Side-chain swaps in a minibinder against a bacterial GIY-YIG domain-containing protein

A loop proline, just past a short run of mostly aromatic helix residues, marks the site that a 91-residue helical minibinder covers on this bacterial GIY-YIG domain-containing protein. Every structure and effect described here comes from computational prediction rather than measurement.

Target sequence: MTSKTLNMSGPYAFTRDEIGKQVTSTSAGNYALGYMDKNTFIVCYVGRSDSDVCTRLQSHIGNHPKCNHFKYSYASSAKAAYEKECQNYHDFTPPENSIHPDQPSGNTRRWACPEGCQ

Starting binder sequence: SIKKLRRLLERVRKLQKKIAKKLLGPKAAKKALKLIEEFIRNGGTWKSWNKFKRHVYDNAKSAVKAQEKLFEAFKEFVKFLREQKRLRQQQ

The predicted pose of the binder on its target:
């Protein structure tokens, strides 16, 4: 049984200003969008960026009206970000993810979902 | 084996039906049953799984319970996907 933990920084208010304040490095990484139900962060959407998680989070502003908080973490590589995104997708089955995470464009090393479903 | 694939998909169907019965009101449950049969008819595709998932989240009384029960059903769907992949790789 997989542990249902994001291992991310946050939650923070999902606003342009807060993203810029919190996510200050240009790096690959992972994120989760959600909302607070009392003390529980309810995950609505999970994602990654292969290069710049700050920019990717900014691109979601306005697209997920029920998701008013975010969490994020940096990844050591695009591969690590992909694998963590897959794990988060499987762990939380988020309502706003309609597609299983895809491998990075141009990947010559056909990465596998850690859960073996691809 | 094809027999194992059918068994795994039936386990997903049973869990999906339980979700519809326990978490949704009568009208939403009726549509969920239709989406479950579409899922089975299509052979357990990601698209049909996600249509069912979306419908449950949109209509369930509790998002926390929906996420918990969908996770349980999804684990069985992943077992089905793994077996399907295994058989494909035996070509």

Helix 3 of the binder follows the target loop containing Thr93, Pro95 and Ser98, while helix 4 runs from target Ile42 past His90 to the C-terminal Gln118. Each mutant is made from and compared with the baseline, the best design so far.

Phe71Leu/Phe74Tyr is expected to reduce affinity. In the baseline, binder Phe71 rests against target Met1 and Asp91, and Phe74 against His90 and Thr93. The swaps remove one helix 4 ring and add a hydroxyl to the other, but the mutant cannot be placed reliably, so its contacts are unknown.

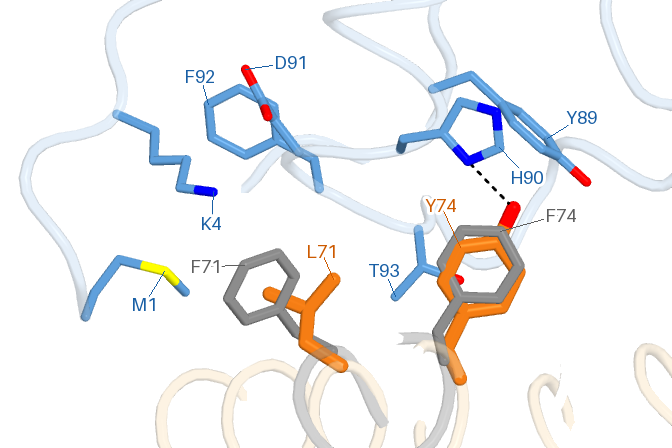
Phe71Leu/Phe74Tyr near target Met1, His90, Asp91 and Thr93, with old side chains gray, new ones orange and target residues blue. In every panel, a dashed line is a polar contact in that particular model; the text goes by what most predictions agree on, which may be fewer bonds.

With Lys53Ala/Phe74Tyr/Lys85Val, predicted binding is much weaker. Binder Lys53 normally hydrogen bonds to the target backbone at Pro94 and Asn97, and Lys85 does so at Gln118. Alanine and valine side chains cannot donate such bonds, which may be why no dependable pose emerges.

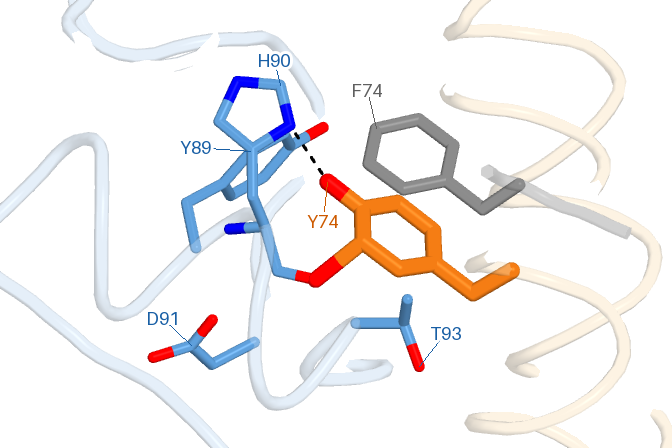
Phe74Tyr beside target Tyr89, His90, Asp91 and Thr93.

Tyr57Ile/Lys75Arg/Arg88Asn is strongly disfavored by the calculation. Of the three original residues, only Tyr57 steadily engages the target, hydrogen bonding to Thr93 and lying against Pro95. The mutant's position is uncertain, but isoleucine's lack of a polar group is a plausible cause.

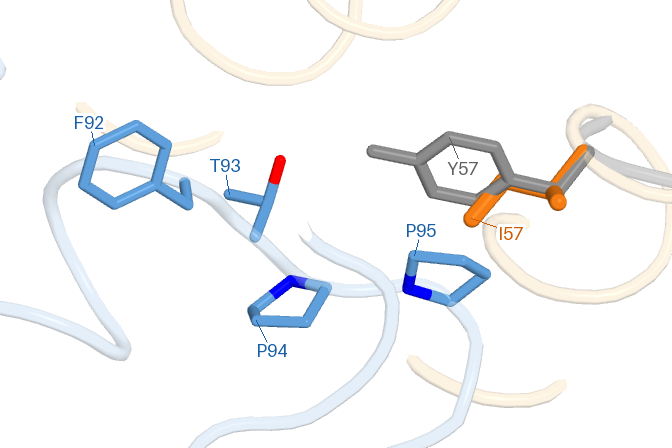
Tyr57Ile overlaid on the baseline pose, near target Thr93 and Pro95.

Arg54His/Gln67Leu/Lys85Ser gives a large predicted loss. All three original residues bond to the target backbone: Arg54 at Pro95, Gln67 at Val43 and Phe92, and Lys85 at Gln118. Shorter or nonpolar replacements may forfeit these bonds, though no trustworthy model of the complex confirms it.

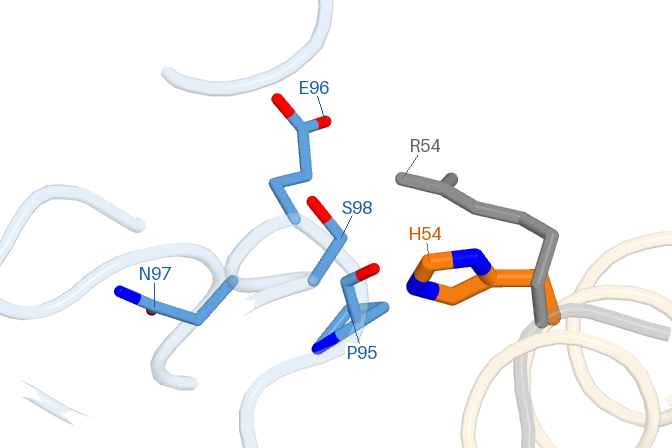
Arg54His overlaid on the baseline pose, along target Pro95 to Ser98.

Tyr57Val/Gln67Leu/Lys75Trp is a far poorer predicted binder. Its placement is unresolved, but hydrocarbon side chains at binder positions 57 and 67 would remove polar links to both the target's Thr93 loop and its Val43 strand. Lys75 has no lasting contact to lose.

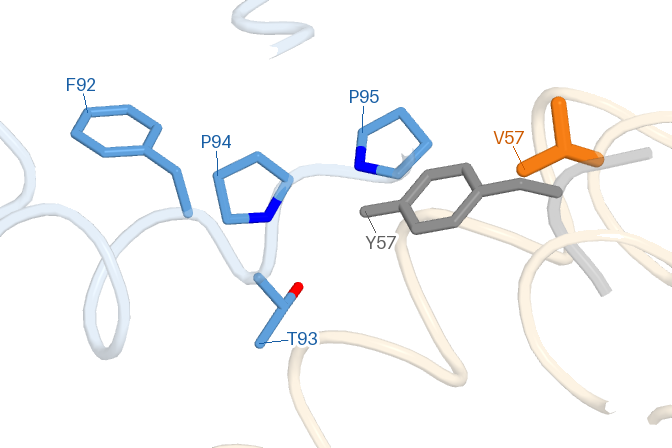
Tyr57Val overlaid on the baseline pose, near target Thr93 and Pro95.

Trp46Gln/Asn50Leu/Lys85Tyr is expected to reduce affinity sharply. Binder Trp46 spreads its indole over target Tyr89, His100 and Cys117, and Asn50 bonds to the backbone of Ser98. Glutamine offers less nonpolar surface and leucine no polar tip, but without a settled pose their effects cannot be separated from that of losing Lys85.

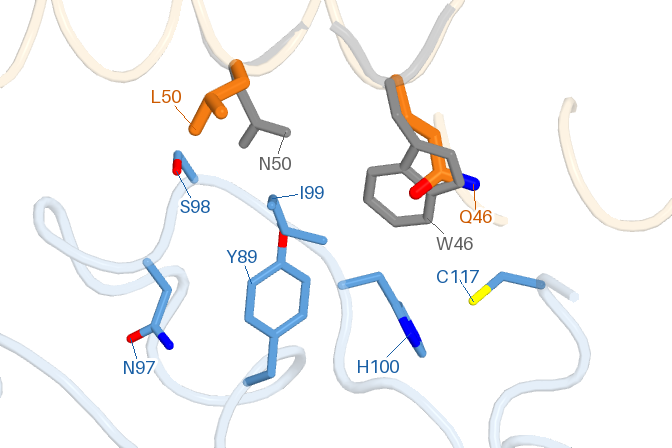
Trp46Gln/Asn50Leu overlaid on the baseline pose, among target Tyr89, Ser98, His100 and Cys117.

For Lys53Glu/Phe71Val/Arg82Glu, the predicted loss is large. Binder Arg82 forms a salt bridge with target Glu115 in the baseline, and Lys53 bonds to the loop backbone. Glutamates could be repelled by that carboxylate and by the loop's carbonyl oxygens, while valine shrinks the surface facing Asp91. The new geometry remains uncertain.

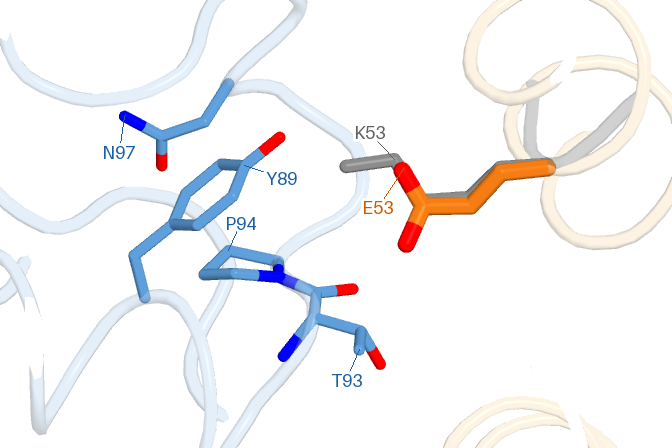
Lys53Glu overlaid on the baseline pose, with target Tyr89, Thr93, Pro94 and Asn97.

The calculation strongly disfavors Tyr57Asn/Gln67Ile/Leu70Thr and finds no convincing arrangement for it. Asparagine may be too short to reach target Thr93 from position 57, and isoleucine cannot reproduce the side-chain hydrogen bonds of Gln67. Binder Leu70 only grazes Thr93 to begin with.

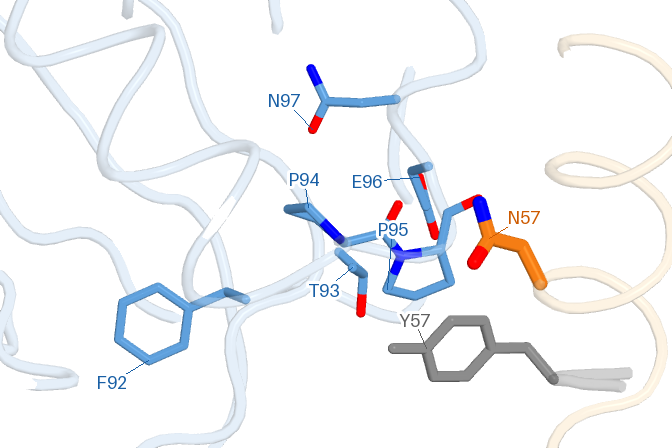
Tyr57Asn overlaid on the baseline pose, along target Phe92 to Asn97.

Predicted binding is far weaker for Arg54Pro/Leu70Tyr. Proline gives up the arginine's bond to target Pro95 and may distort helix 3, while tyrosine adds bulk near Thr93. Either could be responsible, and the mutant's contacts cannot be assigned.

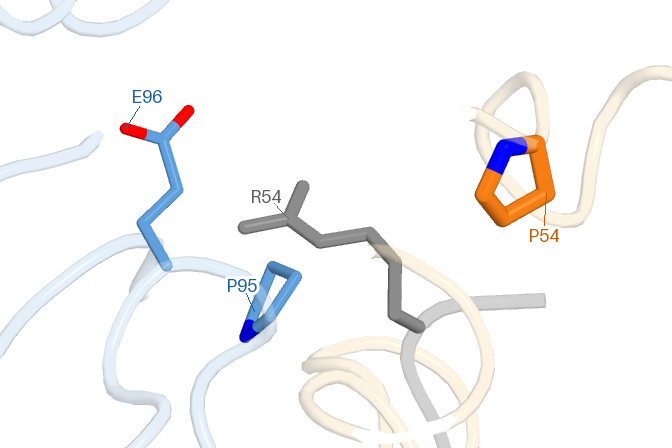
Arg54Pro overlaid on the baseline pose, beside target Pro95 and Glu96.

Asn50Asp/Tyr57Glu/Phe74Trp is a much poorer predicted binder. It puts two carboxylates where helix 3 bonds to the target backbone at Ser98 and Thr93, and a larger ring opposite His90. No reliable complex results, perhaps because carboxylates cannot donate hydrogen bonds to backbone carbonyls.

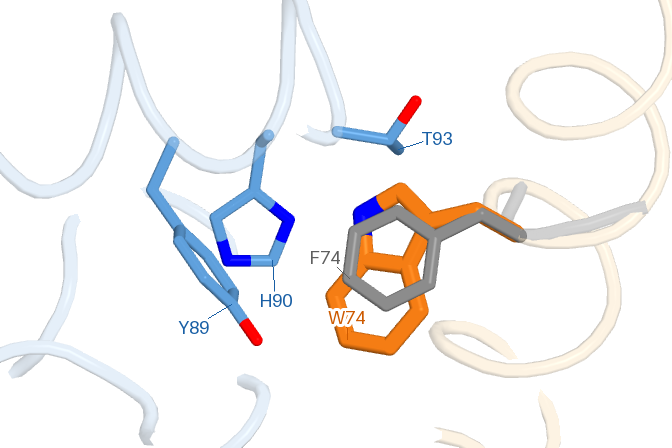
Phe74Trp overlaid on the baseline pose, with target Tyr89, His90 and Thr93.

Asn50Ser/Val64Lys/Phe74Ile leaves predicted affinity about the same. Binder Ser50 keeps the bond to the backbone of target Ser98, suggesting that a small polar residue suffices. Lys64 only brushes Thr40 and Ile42, whereas valine sat against Ile42, and Ile74 retains Thr93 but not His90. Elsewhere, binder Trp46 picks up His90 and Val78 shifts from His90 to Glu115. These changes may offset one another, and the starting design remains the baseline.

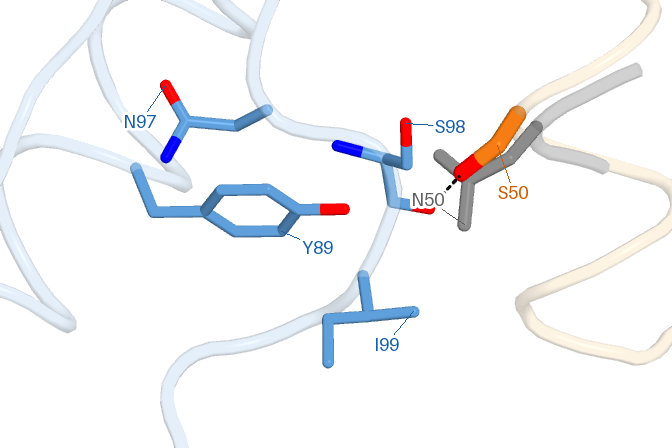
Asn50Ser near target Tyr89, Asn97, Ser98 and Ile99.

Arg54Tyr/Arg88Ile is disfavored by the calculation. Binder Arg54 both touches and bonds to target Pro95, whereas Arg88 has no steady partner. The mutant has no well-defined pose, so the contacts do not establish which swap is costly.

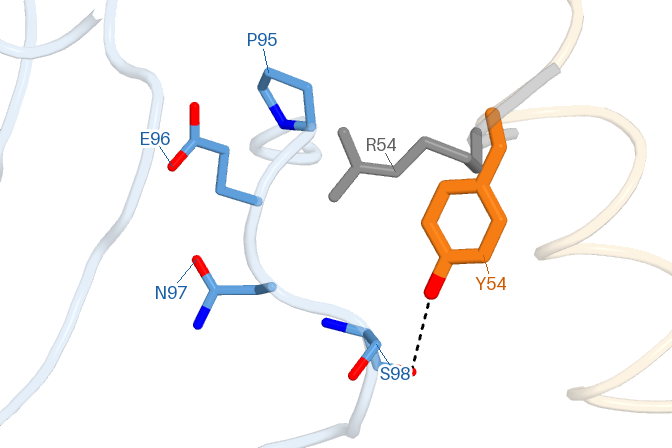
Arg54Tyr beside target Pro95, Glu96, Asn97 and Ser98.

Phe74Trp/Lys75Arg brings a predicted loss. The swap at binder position 75 preserves charge at a site without stable contacts, so suspicion falls on the indole, which may fit less well than phenylalanine against target His90 and Thr93. The modelled complex is too uncertain to verify this.

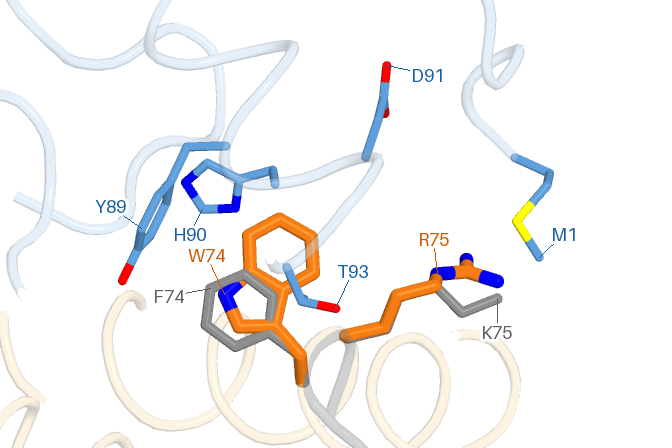
Phe74Trp/Lys75Arg overlaid on the baseline pose, near target Met1, His90, Asp91 and Thr93.

Arg54Tyr/Tyr57His/Phe71Pro is expected to enhance affinity greatly, and it becomes the baseline. Binder Pro71 leaves target Met1 and nestles against Asp91, Phe92 and Thr93. His57 preserves the bond to the Thr93 backbone and the contact with Pro95, while Tyr54 lies against Ser98 instead of bonding to Pro95. Binder Gln67 trades its backbone partner Phe92 for Phe41 and gains contact with Ile42, and Val78 reaches Cys117.

The compact proline ring may let helix 4 settle differently against the target. Small size alone seems insufficient, since leucine and valine at position 71 appear in disfavored mutants. Arg54Tyr also appears in one, and no single swap can be given the credit.

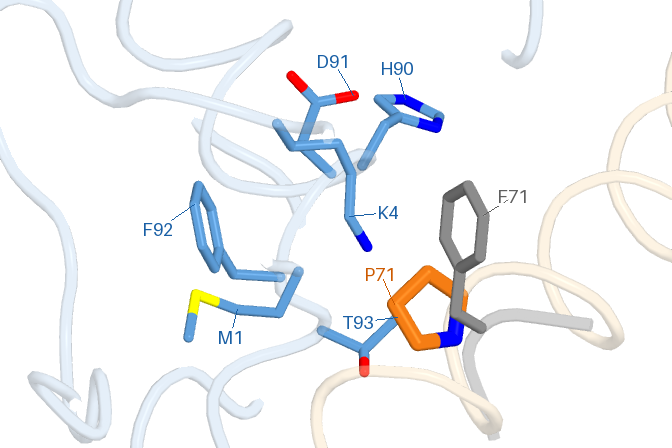
Phe71Pro with target Met1, Lys4 and His90 to Thr93.

Asp58Met/Leu70Val yields a predicted gain, and both swaps are carried forward. Binder Asp58 has no steady contact, but Met58 leans on target Pro95, where a flexible nonpolar chain should suit the ring better than a carboxylate. Tyr54 now meets Pro95 too, and His57 adds a hydrogen bond to Thr93, although Val64 loses touch with Ile42. Val70, like leucine, only skims Thr93. The contacts point toward methionine, but it is not tested alone.

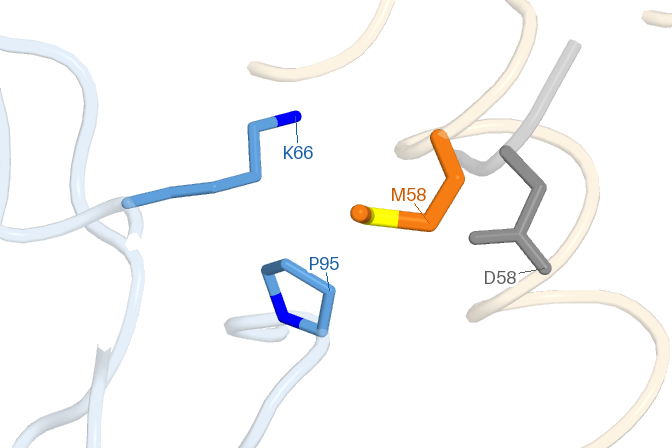
Asp58Met near target Lys66 and Pro95.

With His57Gln/Phe74Trp/Arg82Val, predicted binding is weaker. Binder Gln57 keeps the histidine's interactions with target Thr93 and Pro95, Val82 still touches Gly116, and Trp74 retains the phenylalanine's neighbors while adding a hydrogen bond to His90. These contacts do not explain the loss. Binder Val78 does separate from His90 and Cys117, possibly because of the larger ring one turn away.

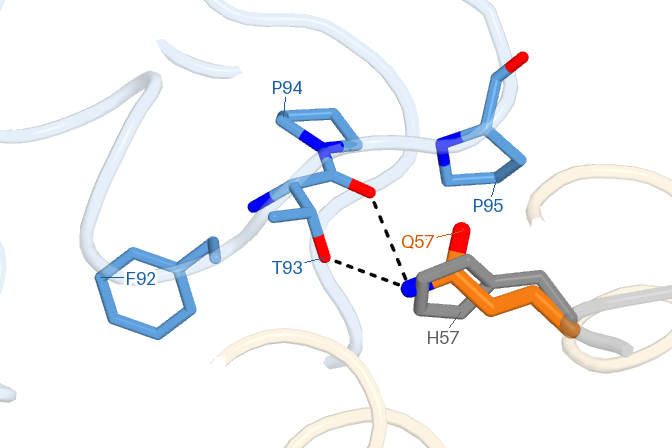
His57Gln beside target Phe92, Thr93, Pro94 and Pro95.

The best design overall carries Arg54Tyr/Tyr57His/Asp58Met/Leu70Val/Phe71Pro. It is a far better predicted binder than the starting design, and its interface is modelled with confidence.

Final binder sequence: SIKKLRRLLERVRKLQKKIAKKLLGPKAAKKALKLIEEFIRNGGTWKSWNKFKYHVHMNAKSAVKAQEKVPEAFKEFVKFLREQKRLRQQQ

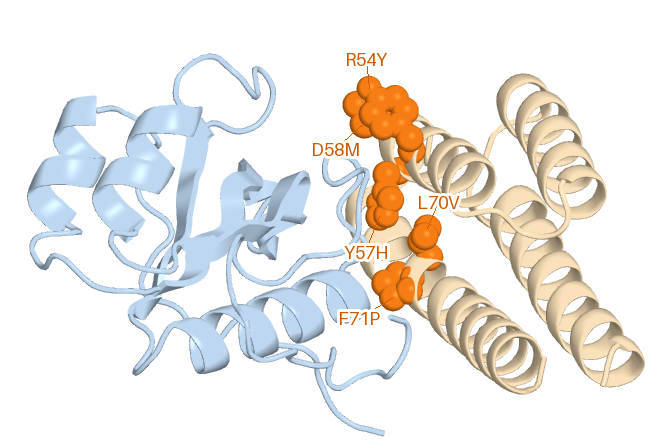
The whole final complex, with the target pale blue, the binder pale orange and side chains that differ from the start as orange spheres.

The predictions favor a binder that hydrogen bonds to the target's exposed backbone and surrounds Pro95 with rings and nonpolar groups. On binder helix 3, this means a broad aromatic at 46 for Tyr89 and His100, a small neutral polar residue at 50 for Ser98, and lysine at 53 for Pro94 and Asn97. Position 57 is best served by a donor that reaches Thr93, such as histidine, with tyrosine at 54 and methionine at 58 joining it around Pro95. On helix 4, the favored set is glutamine at 67 for the backbone of Phe41 and Val43, proline at 71 against Asp91 to Thr93, phenylalanine at 74 and valine at 78 near His90, and Arg82 and Lys85 along the target's tail.

Because every mutant combines swaps, the cautions rest on patterns. The calculation disfavors mutants with aliphatic residues at 57 or 67, glutamate at 53 or 57, a replacement for Lys85, or tyrosine or tryptophan at 74.